# Design review: a nanobody against a transcriptional regulator

This site on a transcriptional regulator poses a mixed chemical problem. A strand offers backbone hydrogen bonds, neighbouring helices and a loop expose nonpolar side chains, and charged residues lie close by. A binder has to cover the greasy surface while leaving polar groups either paired or in water.

Target sequence: MIMNSTQLRPHAAPFRSRAARLVLGSASRFGRPDGAWWPRTRDLARELGELADVIDPLWGRLTHVAVNPRHWQPLPHGLVVVNGYEVAVDRFTEVLNPHRILLQSYTAGRWDLLVVPPPTSASSAARLMAAVA

Starting nanobody (VHH): QVQLVESGGGLVQPGGSLRLSCAASGSTGGIELMGWYRQAPGEQRESVASMMRNGRTNYADSVKGRFTISRDNAKNTVALQMNSLKPEDTAVYYCHALKSEGFELKSYWGQGTQVTVSS

This is the structural model for those sequences.
């Protein structure tokens, strides 16, 4: 005899566990980024999808990002779909801060991350990320 | 690793209330955030409510003022008080945790608990 309560429960196949190579700064400071992110590829849409699992509950759902287009392939088209939601993509070519991404959430929060390039060695990435934390 | 176990789901009429609970066990050091996602059939999952280790909370706009997340620090347990429930709140609710592991923040998920709001 099969117990009816088990037929009503969701199947045990939740979402894939994802990890973002991300550290957050602990204090507000002038001119320093709010964190450092080391994406695995240059594919913005894919990488934001994986980042969203960690940042949505922290900062709210992304609505806008500002990127340096030289970091990303394929080149963003002004809009990306992140986990089923549209995110506006602005481009900037600020030479002084070429390795930044600016994130804006639905709640009007703005967050500034240092982007560590994907091919960076683990030792160099660790040093850069530790300097932000 | 971390295991998350939800409880408290069920069937309720519009305007009613439910309280969900989630307990974290296993290697719970380094948990930075616990919270709740939901997913209705045919829809993308969405973050509903979360609480950081320092007590800071976030809520989806659709639930602000109706849902309240709380934490029992001694037990690594978070609860979601859901008031004034609407049919639109019908979904599977998943406990979620972010754990710091070296240079990574890693997501952990519970099995989910069904919440159905229907007359």
């Amino acid at each position: 005899m099969i117990m009816n309560s088990t037929q009503l429960r969701p199947h045990a196949a939740p979402f894939r566990s994802r990890a973002a190579r991300l550290v957050l700064g602990s204090a507000s400071r002038f001119g320093r980024p709010d964190g450092a992110w080391w994406p695995r590829t240059r594919d913005l849409a894919r990488e934001l999808g994986e980042l969203a699992d960690v940042i949505d509950p922290l900062w709210g759902r992304l609505t806008h990002v500002a990127v340096n287009p030289r970091h990303w392939q394929p080149l963003p088209h002004g809009l990306v779909v992140v986990n089923g939601y549209e995110v506006a993509v602005d481009r900037f070519t600020e030479v002084l801060n070429p390795h930044r991404i600016l994130l804006q959430s639905y709640t009007a929060g703005r967050w500034d991350l240092l982007v560590v390039p994907p091919p960076t060695s683990a030792s160099s990435a660790a040093r850069l990320m530790a300097a932000v934390a | 690793q971390v295991q998350l176990v939800e409880s408290g789901g069920g069937l309720v009429q519009p305007g009613g209330s439910l309280r969900l609970s989630c307990a974290a066990s296993g290697s719970t050091g380094g948990i930075e955030l616990m919270g709740w996602y939901r997913q209705a059939p045919g829809e993308q999952r969405e973050s509903v409510a979360s609480m950081m280790r320092n007590g800071r909370t976030n809520y989806a706009d659709s639930v602000k003022g109706r849902f309240t997340i709380s934490r029992d620090n001694a037990k690594n347990t978070v609860a979601l008080q859901m008031n004034s429930l609407k049919p639109e709140d019908t979904a599977v609710y998943y406990c979620h945790a972010l754990k710091s592991e070296g240079f990574e923040l890693k997501s952990y998920w519970g099995q989910g608990t069904q919440v159905t709001v229907s007359s």

Numbering runs sequentially along each chain and follows no antibody scheme. All structures and outcomes here are computed, not measured, so real binding may differ.

In the starting model, the nanobody's CDR3 pairs with the target backbone from S17 to L22. All three CDRs meet the target helix around V54, P57 and L58, and framework residues cover target P14 and F15. Each variant is made from the best design so far and compared with it. Only mutations that improve on it carry forward.

## L98→F

Binder L98, in CDR3, rests against target V54 and L58. With phenylalanine here, computed binding goes down sharply. The model finds no reliable pose, which suggests that the ring is too bulky for the space beside the helix.

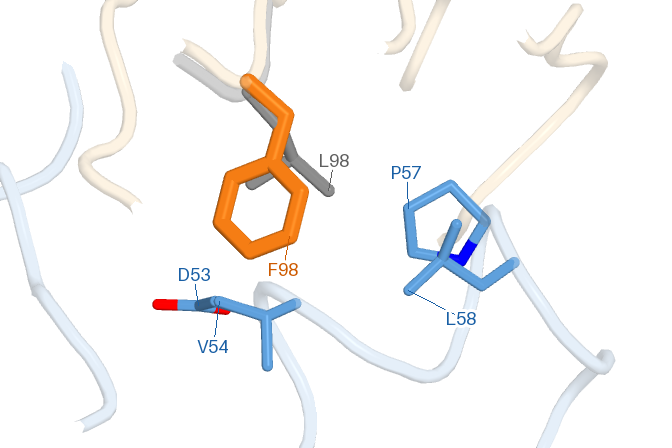
L98→F is overlaid on the earlier pose near target V54 and L58, with the old side chain gray, the new one orange and target residues blue. Dashes in these pictures mark polar contacts in a single prediction; only those that persist from model to model count as bonds in the text.

## E104→L

In CDR3, E104 touches target A19 and R21 and forms a salt bridge with target R40. Leucine is predicted to be tolerated, with no clear gain, so it is not kept. It retains the R21 contact but loses the bridge, which appears dispensable.

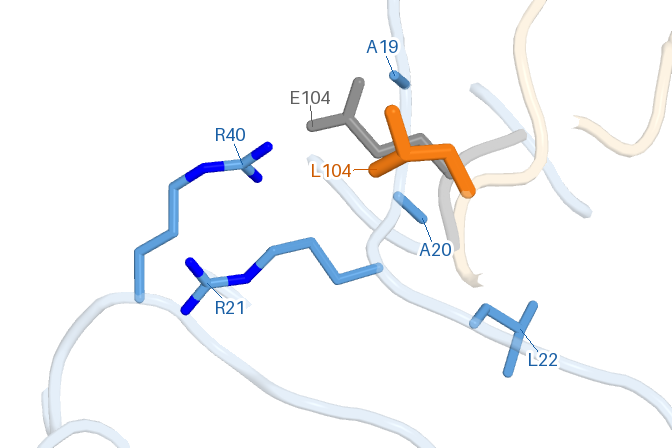
E104→L is shown with target A19, R21 and R40.

## H96→R

Binder H96, in CDR3, only grazes target P57. The arginine variant scores far below the best design so far and cannot be placed confidently. Even a lightly contacting position may lack room for a long, charged side chain.

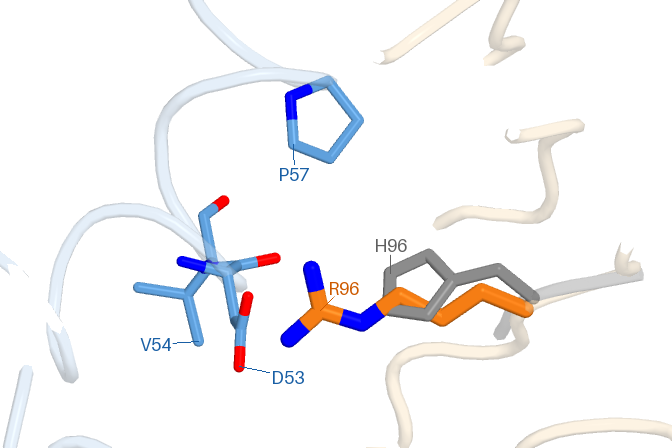
H96→R is laid onto the earlier pose beside target D53, V54 and P57.

## F103→I

CDR3 residue F103 pairs backbone to backbone with target L22 and touches target A126. Isoleucine outperforms it in silico and carries forward.

I103 keeps the pairing and the A126 contact while also reaching target W38 and M129. Its compact, branched shape probably suits this nonpolar patch. The gain comes despite lost salt bridges from binder R45 and E104 to target D53 and R40, respectively.

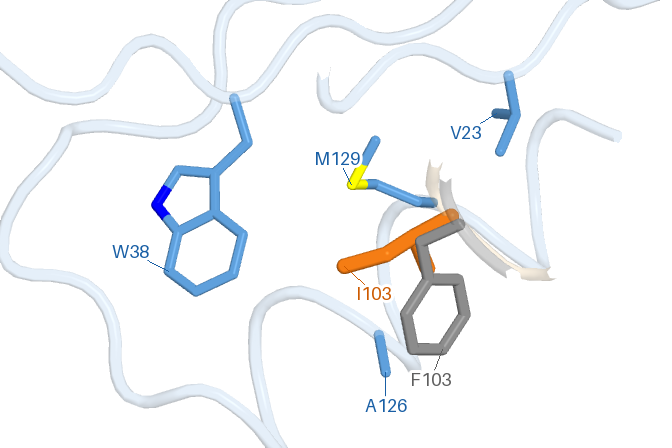
F103→I appears among target V23, W38, A126 and M129.

## M52→R/E104→N

M52, in CDR2, lies against target L58, while binder E104 now touches target A19, A20 and R21. Together the mutations are predicted to be advantageous, and both are kept.

R52 still contacts L58, N104 only brushes the target strand, and binder L105 gains contact with target L24. These changes offer no clear explanation, and neither mutation can be credited alone.

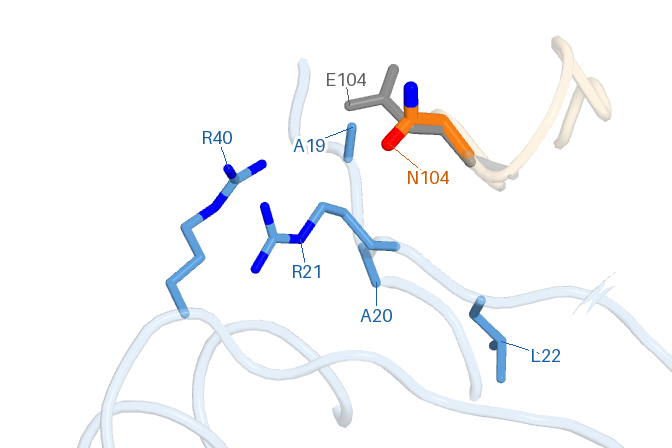
E104→N is shown with target A19 through L22 and R40.

## S50→E

S50, in CDR2, hydrogen-bonds to the backbone of target P57. Glutamate is predicted to be severely damaging, and no dependable pose emerges. A carboxylate needs more room than a hydroxyl and cannot donate a hydrogen bond to a backbone carbonyl, either of which could matter.

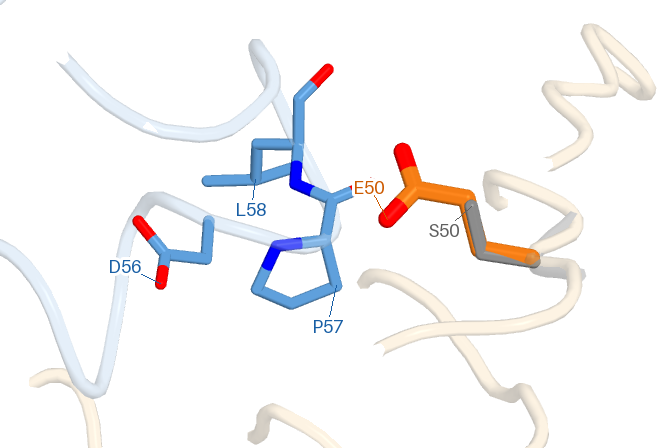
S50→E is superimposed on the earlier pose near target D56, P57 and L58.

## S107→Q

The backbone of CDR3 residue S107 hydrogen-bonds to target S17 and R18. Computed binding goes up with glutamine, which joins the best design so far.

Q107 gives up those bonds and settles against target D53 and V54. Binder Y37 gains a hydrogen bond to the D53 backbone, and binder W109 regains contact with target P14. Closer engagement of the helix may outweigh the lost bonds.

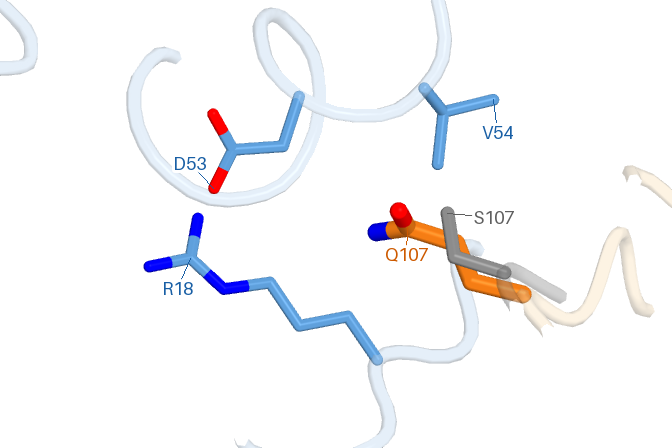
S107→Q is drawn with target R18, D53 and V54.

## S50→N

Binder S50 now rests against target P57 as well as bonding to its backbone. Asparagine underperforms in silico, so serine stays.

N50 keeps the hydrogen bond, but the pose moves, and binder Y37 and N58 lose their bonds to the backbone of target D53 and P57, respectively. Making room for the amide probably disturbs its neighbours.

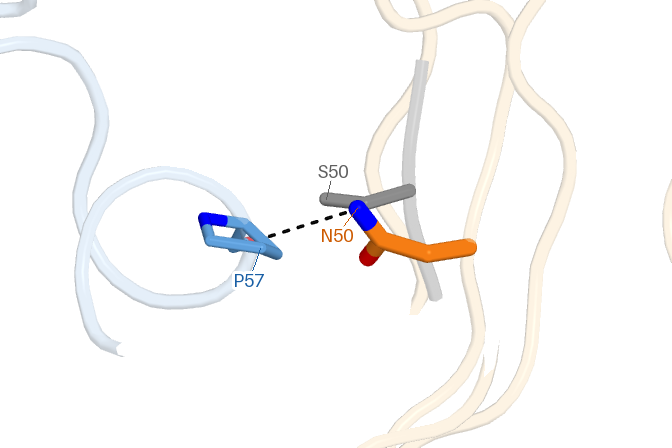
S50→N is shown beside target P57.

## L105→E

L105, in CDR3, pairs with the backbone of target A20 and sets its side chain against target L22 and V54. The glutamate variant scores far below the best design so far. It yields no trustworthy pose, probably because burying a charge between nonpolar residues is costly.

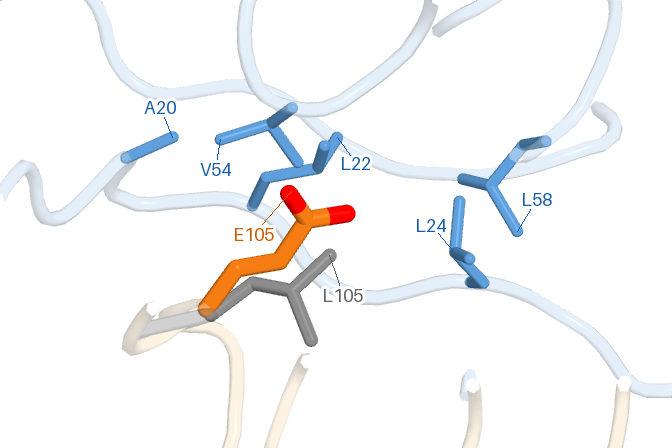
L105→E is overlaid on the earlier pose among target A20, L22, L24, V54 and L58.

## S50→Q

Glutamine replaces the small CDR2 serine that touches and hydrogen-bonds to target P57. Computed binding goes down steeply.

Q50 still touches P57 but loses the hydrogen bond, and binder Y37 and N58 also lose bonds to the target backbone. Taken with asparagine and glutamate, this suggests a tight space suited to a short donor.

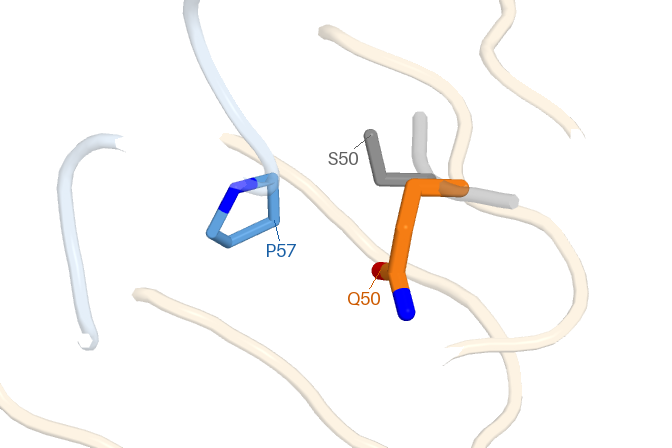
S50→Q appears next to target P57.

## L105→F

This mutation puts an aromatic ring where binder L105 meets target L22 and V54. It is predicted to be strongly damaging.

F105 keeps the leucine's contacts and adds target L24 and L58. However, the pose shifts, breaking the polar links from binder Y37, R45 and S50 to the target helix. The ring seems to gain its contacts by displacing the rest of the interface.

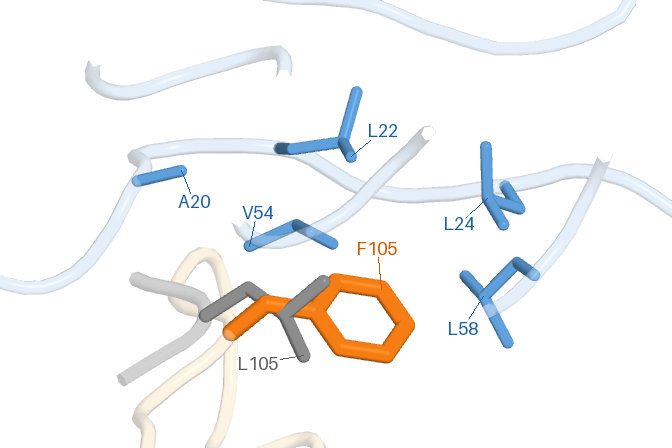
L105→F is shown with target A20, L22, L24, V54 and L58.

## L105→E/Q107→E

In CDR3, L105 contacts target L22 and V54, and Q107 contacts target D53 and V54. With both acidic, the variant underperforms in silico by a wide margin and has no reliable pose. Repulsion between binder E107 and target D53 is plausible, but L105→E alone gives a similar result, so the second mutation's effect is unknown.

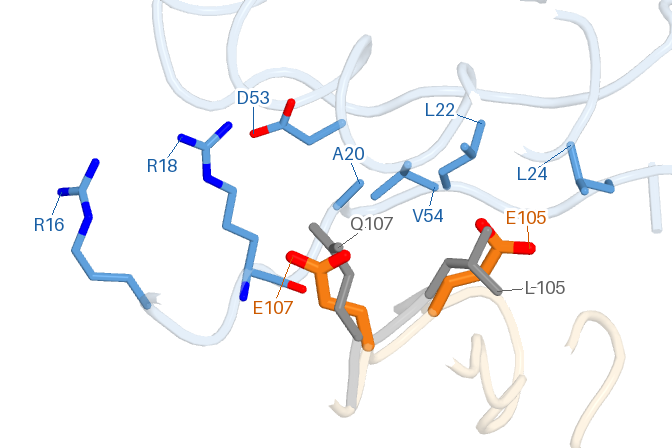
L105→E/Q107→E is laid onto the earlier pose near target R18, L22, D53 and V54.

## L98→K

Lysine replaces the CDR3 leucine that covers target V54 and L58. Computed binding goes far down, and the model cannot settle on a pose. The charged tip would probably lose its water without finding a partner. Given the phenylalanine result, both size and polarity seem to matter here.

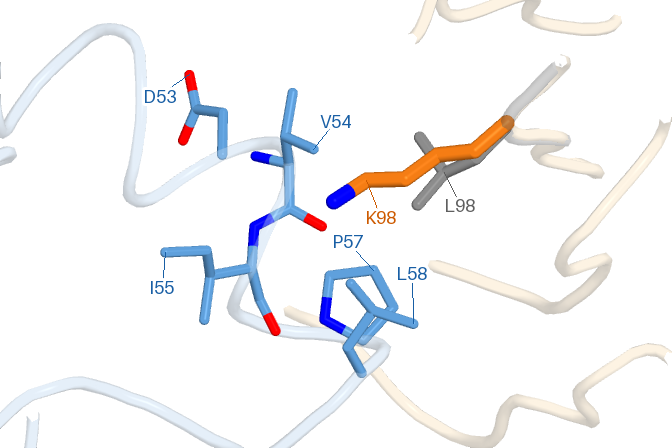
L98→K is superimposed on the earlier pose beside target D53, V54, P57 and L58.

## L33→R

L33, in CDR1, leans on target P57 and L58. Arginine is predicted to be highly damaging. No confident placement results, and the likely cause is a long, charged residue facing the nonpolar side of the helix.

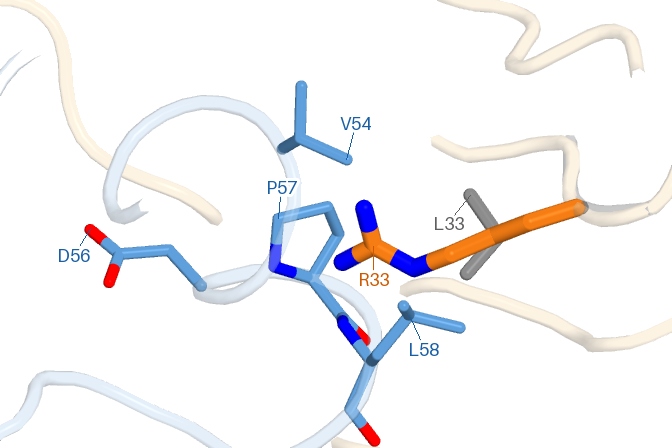
L33→R is overlaid on the earlier pose near target V54, D56, P57 and L58.

## Q107→Y

Binder Q107 lies against target D53 and V54. The tyrosine variant scores far below the best design so far.

Y107 keeps these contacts, restores the bonds to target S17 and R18, touches target P57 and hydrogen-bonds to the D53 backbone. Its own contacts therefore do not explain the result. Binder Y37 and R45 lose their polar links to D53, so the ring may be competing with them.

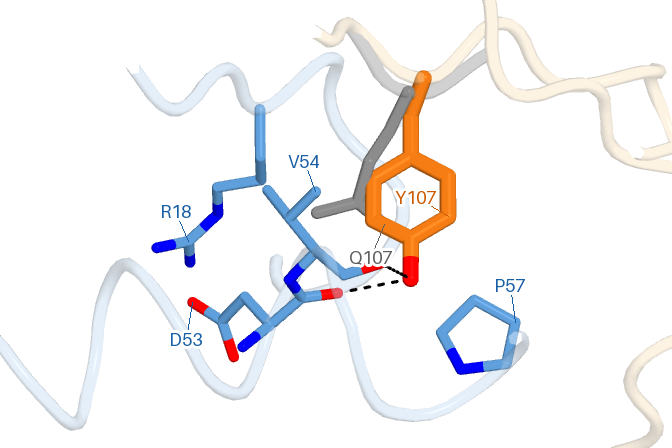
Q107→Y is drawn with target R18, D53, V54 and P57.

## I103→Y

Binder I103 occupies the patch formed by target W38, A126 and M129. With tyrosine, computed binding goes down markedly.

Y103 retains those contacts and adds target R21, but the pose moves. Binder R45 loses its salt bridge to target D53, which is present again in the best design so far, and binder Q107 leaves target V54. As with the original phenylalanine, a ring may fit less well than isoleucine.

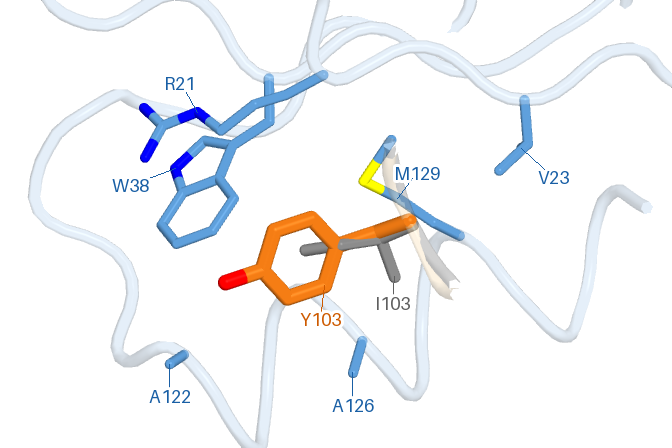
I103→Y appears among target R21, W38, A126 and M129.

## G102→Y

G102, in CDR3, makes only glancing contact with target V23. Tyrosine greatly underperforms it in silico.

Y102 reaches target A126, while binder Y37 and N58 lose their hydrogen bonds to the helix backbone. Glycine may permit a loop shape that a large residue cannot adopt.

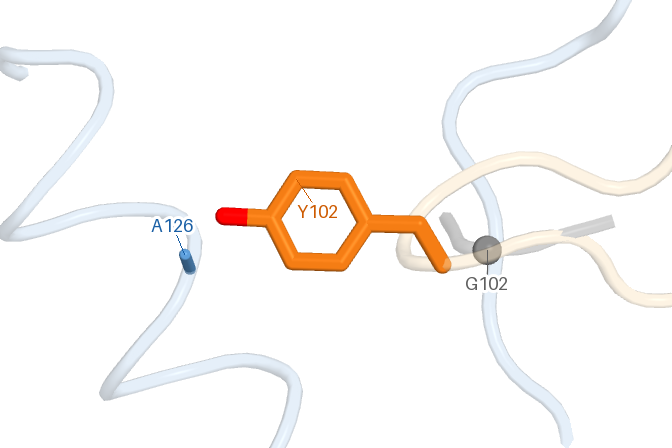
G102→Y is shown beside target A126.

## I103→L

Leucine replaces its isomer, binder I103, which touches target W38, A126 and M129. The variant scores far below the best design so far.

L103 has the same partners, so local contacts do not explain the drop. Elsewhere, binder R45 loses its salt bridge and binder N58 its bond to target P57. Isoleucine's branch next to the backbone may help hold CDR3 in a strand-like shape.

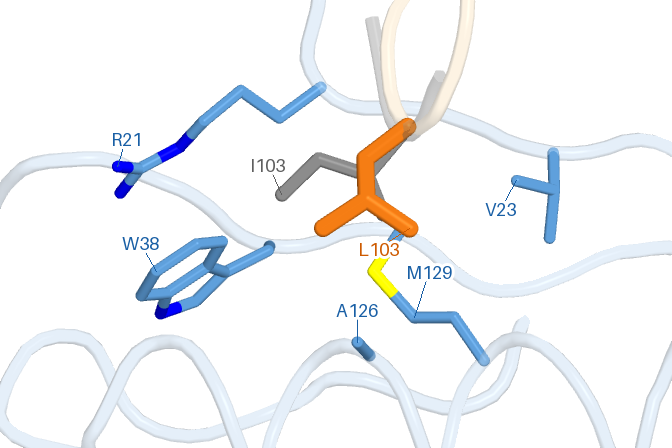
I103→L is drawn with target R21, V23, W38, A126 and M129.

## The resulting design

The best design overall carries M52→R/F103→I/E104→N/S107→Q. It far outperforms the starting nanobody in silico, and its interface is predicted with confidence.

Final sequence: QVQLVESGGGLVQPGGSLRLSCAASGSTGGIELMGWYRQAPGEQRESVASMRRNGRTNYADSVKGRFTISRDNAKNTVALQMNSLKPEDTAVYYCHALKSEGINLKQYWGQGTQVTVSS

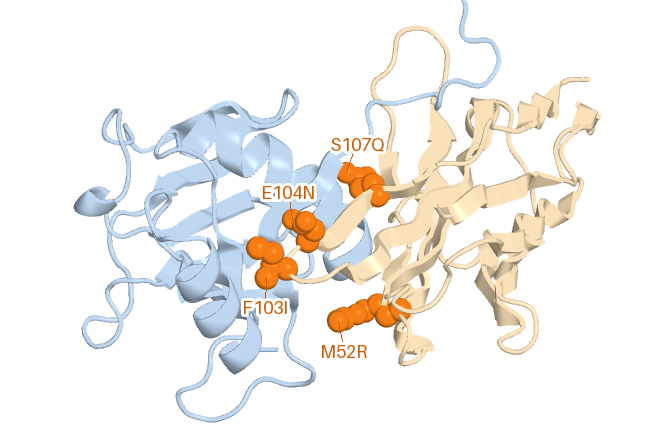
The final complex shows the target in pale blue and the binder in pale orange, with side chains that differ from the start as orange spheres.

## What this target wants from a binder

The predictions favor a nonpolar core of medium-sized aliphatic side chains. Binder L33, L98 and L105 cover target L22, V54, P57 and L58, while binder I103 meets target W38, A126 and M129, a role in which even leucine is a poor substitute. The backbones of I103 and L105 pair with the target strand.

Around this core, they favor a small hydrogen-bond donor at binder position 50, glutamine at 107 and glycine over tyrosine at 102. Binder Y37 and N58 bond to the helix backbone, and framework Q39, R45, Y94 and W109 cover the target loop at P14 and F15, although none of these binder residues is tested by mutation. Binder position 104 appears the most permissive.

The changes to avoid are charges in the core, arginine at binder position 96, longer side chains at 50, and aromatic rings at 98, 102, 103, 105 or 107. In these models, extra contacts at one position count for little when the polar links to the target helix are lost.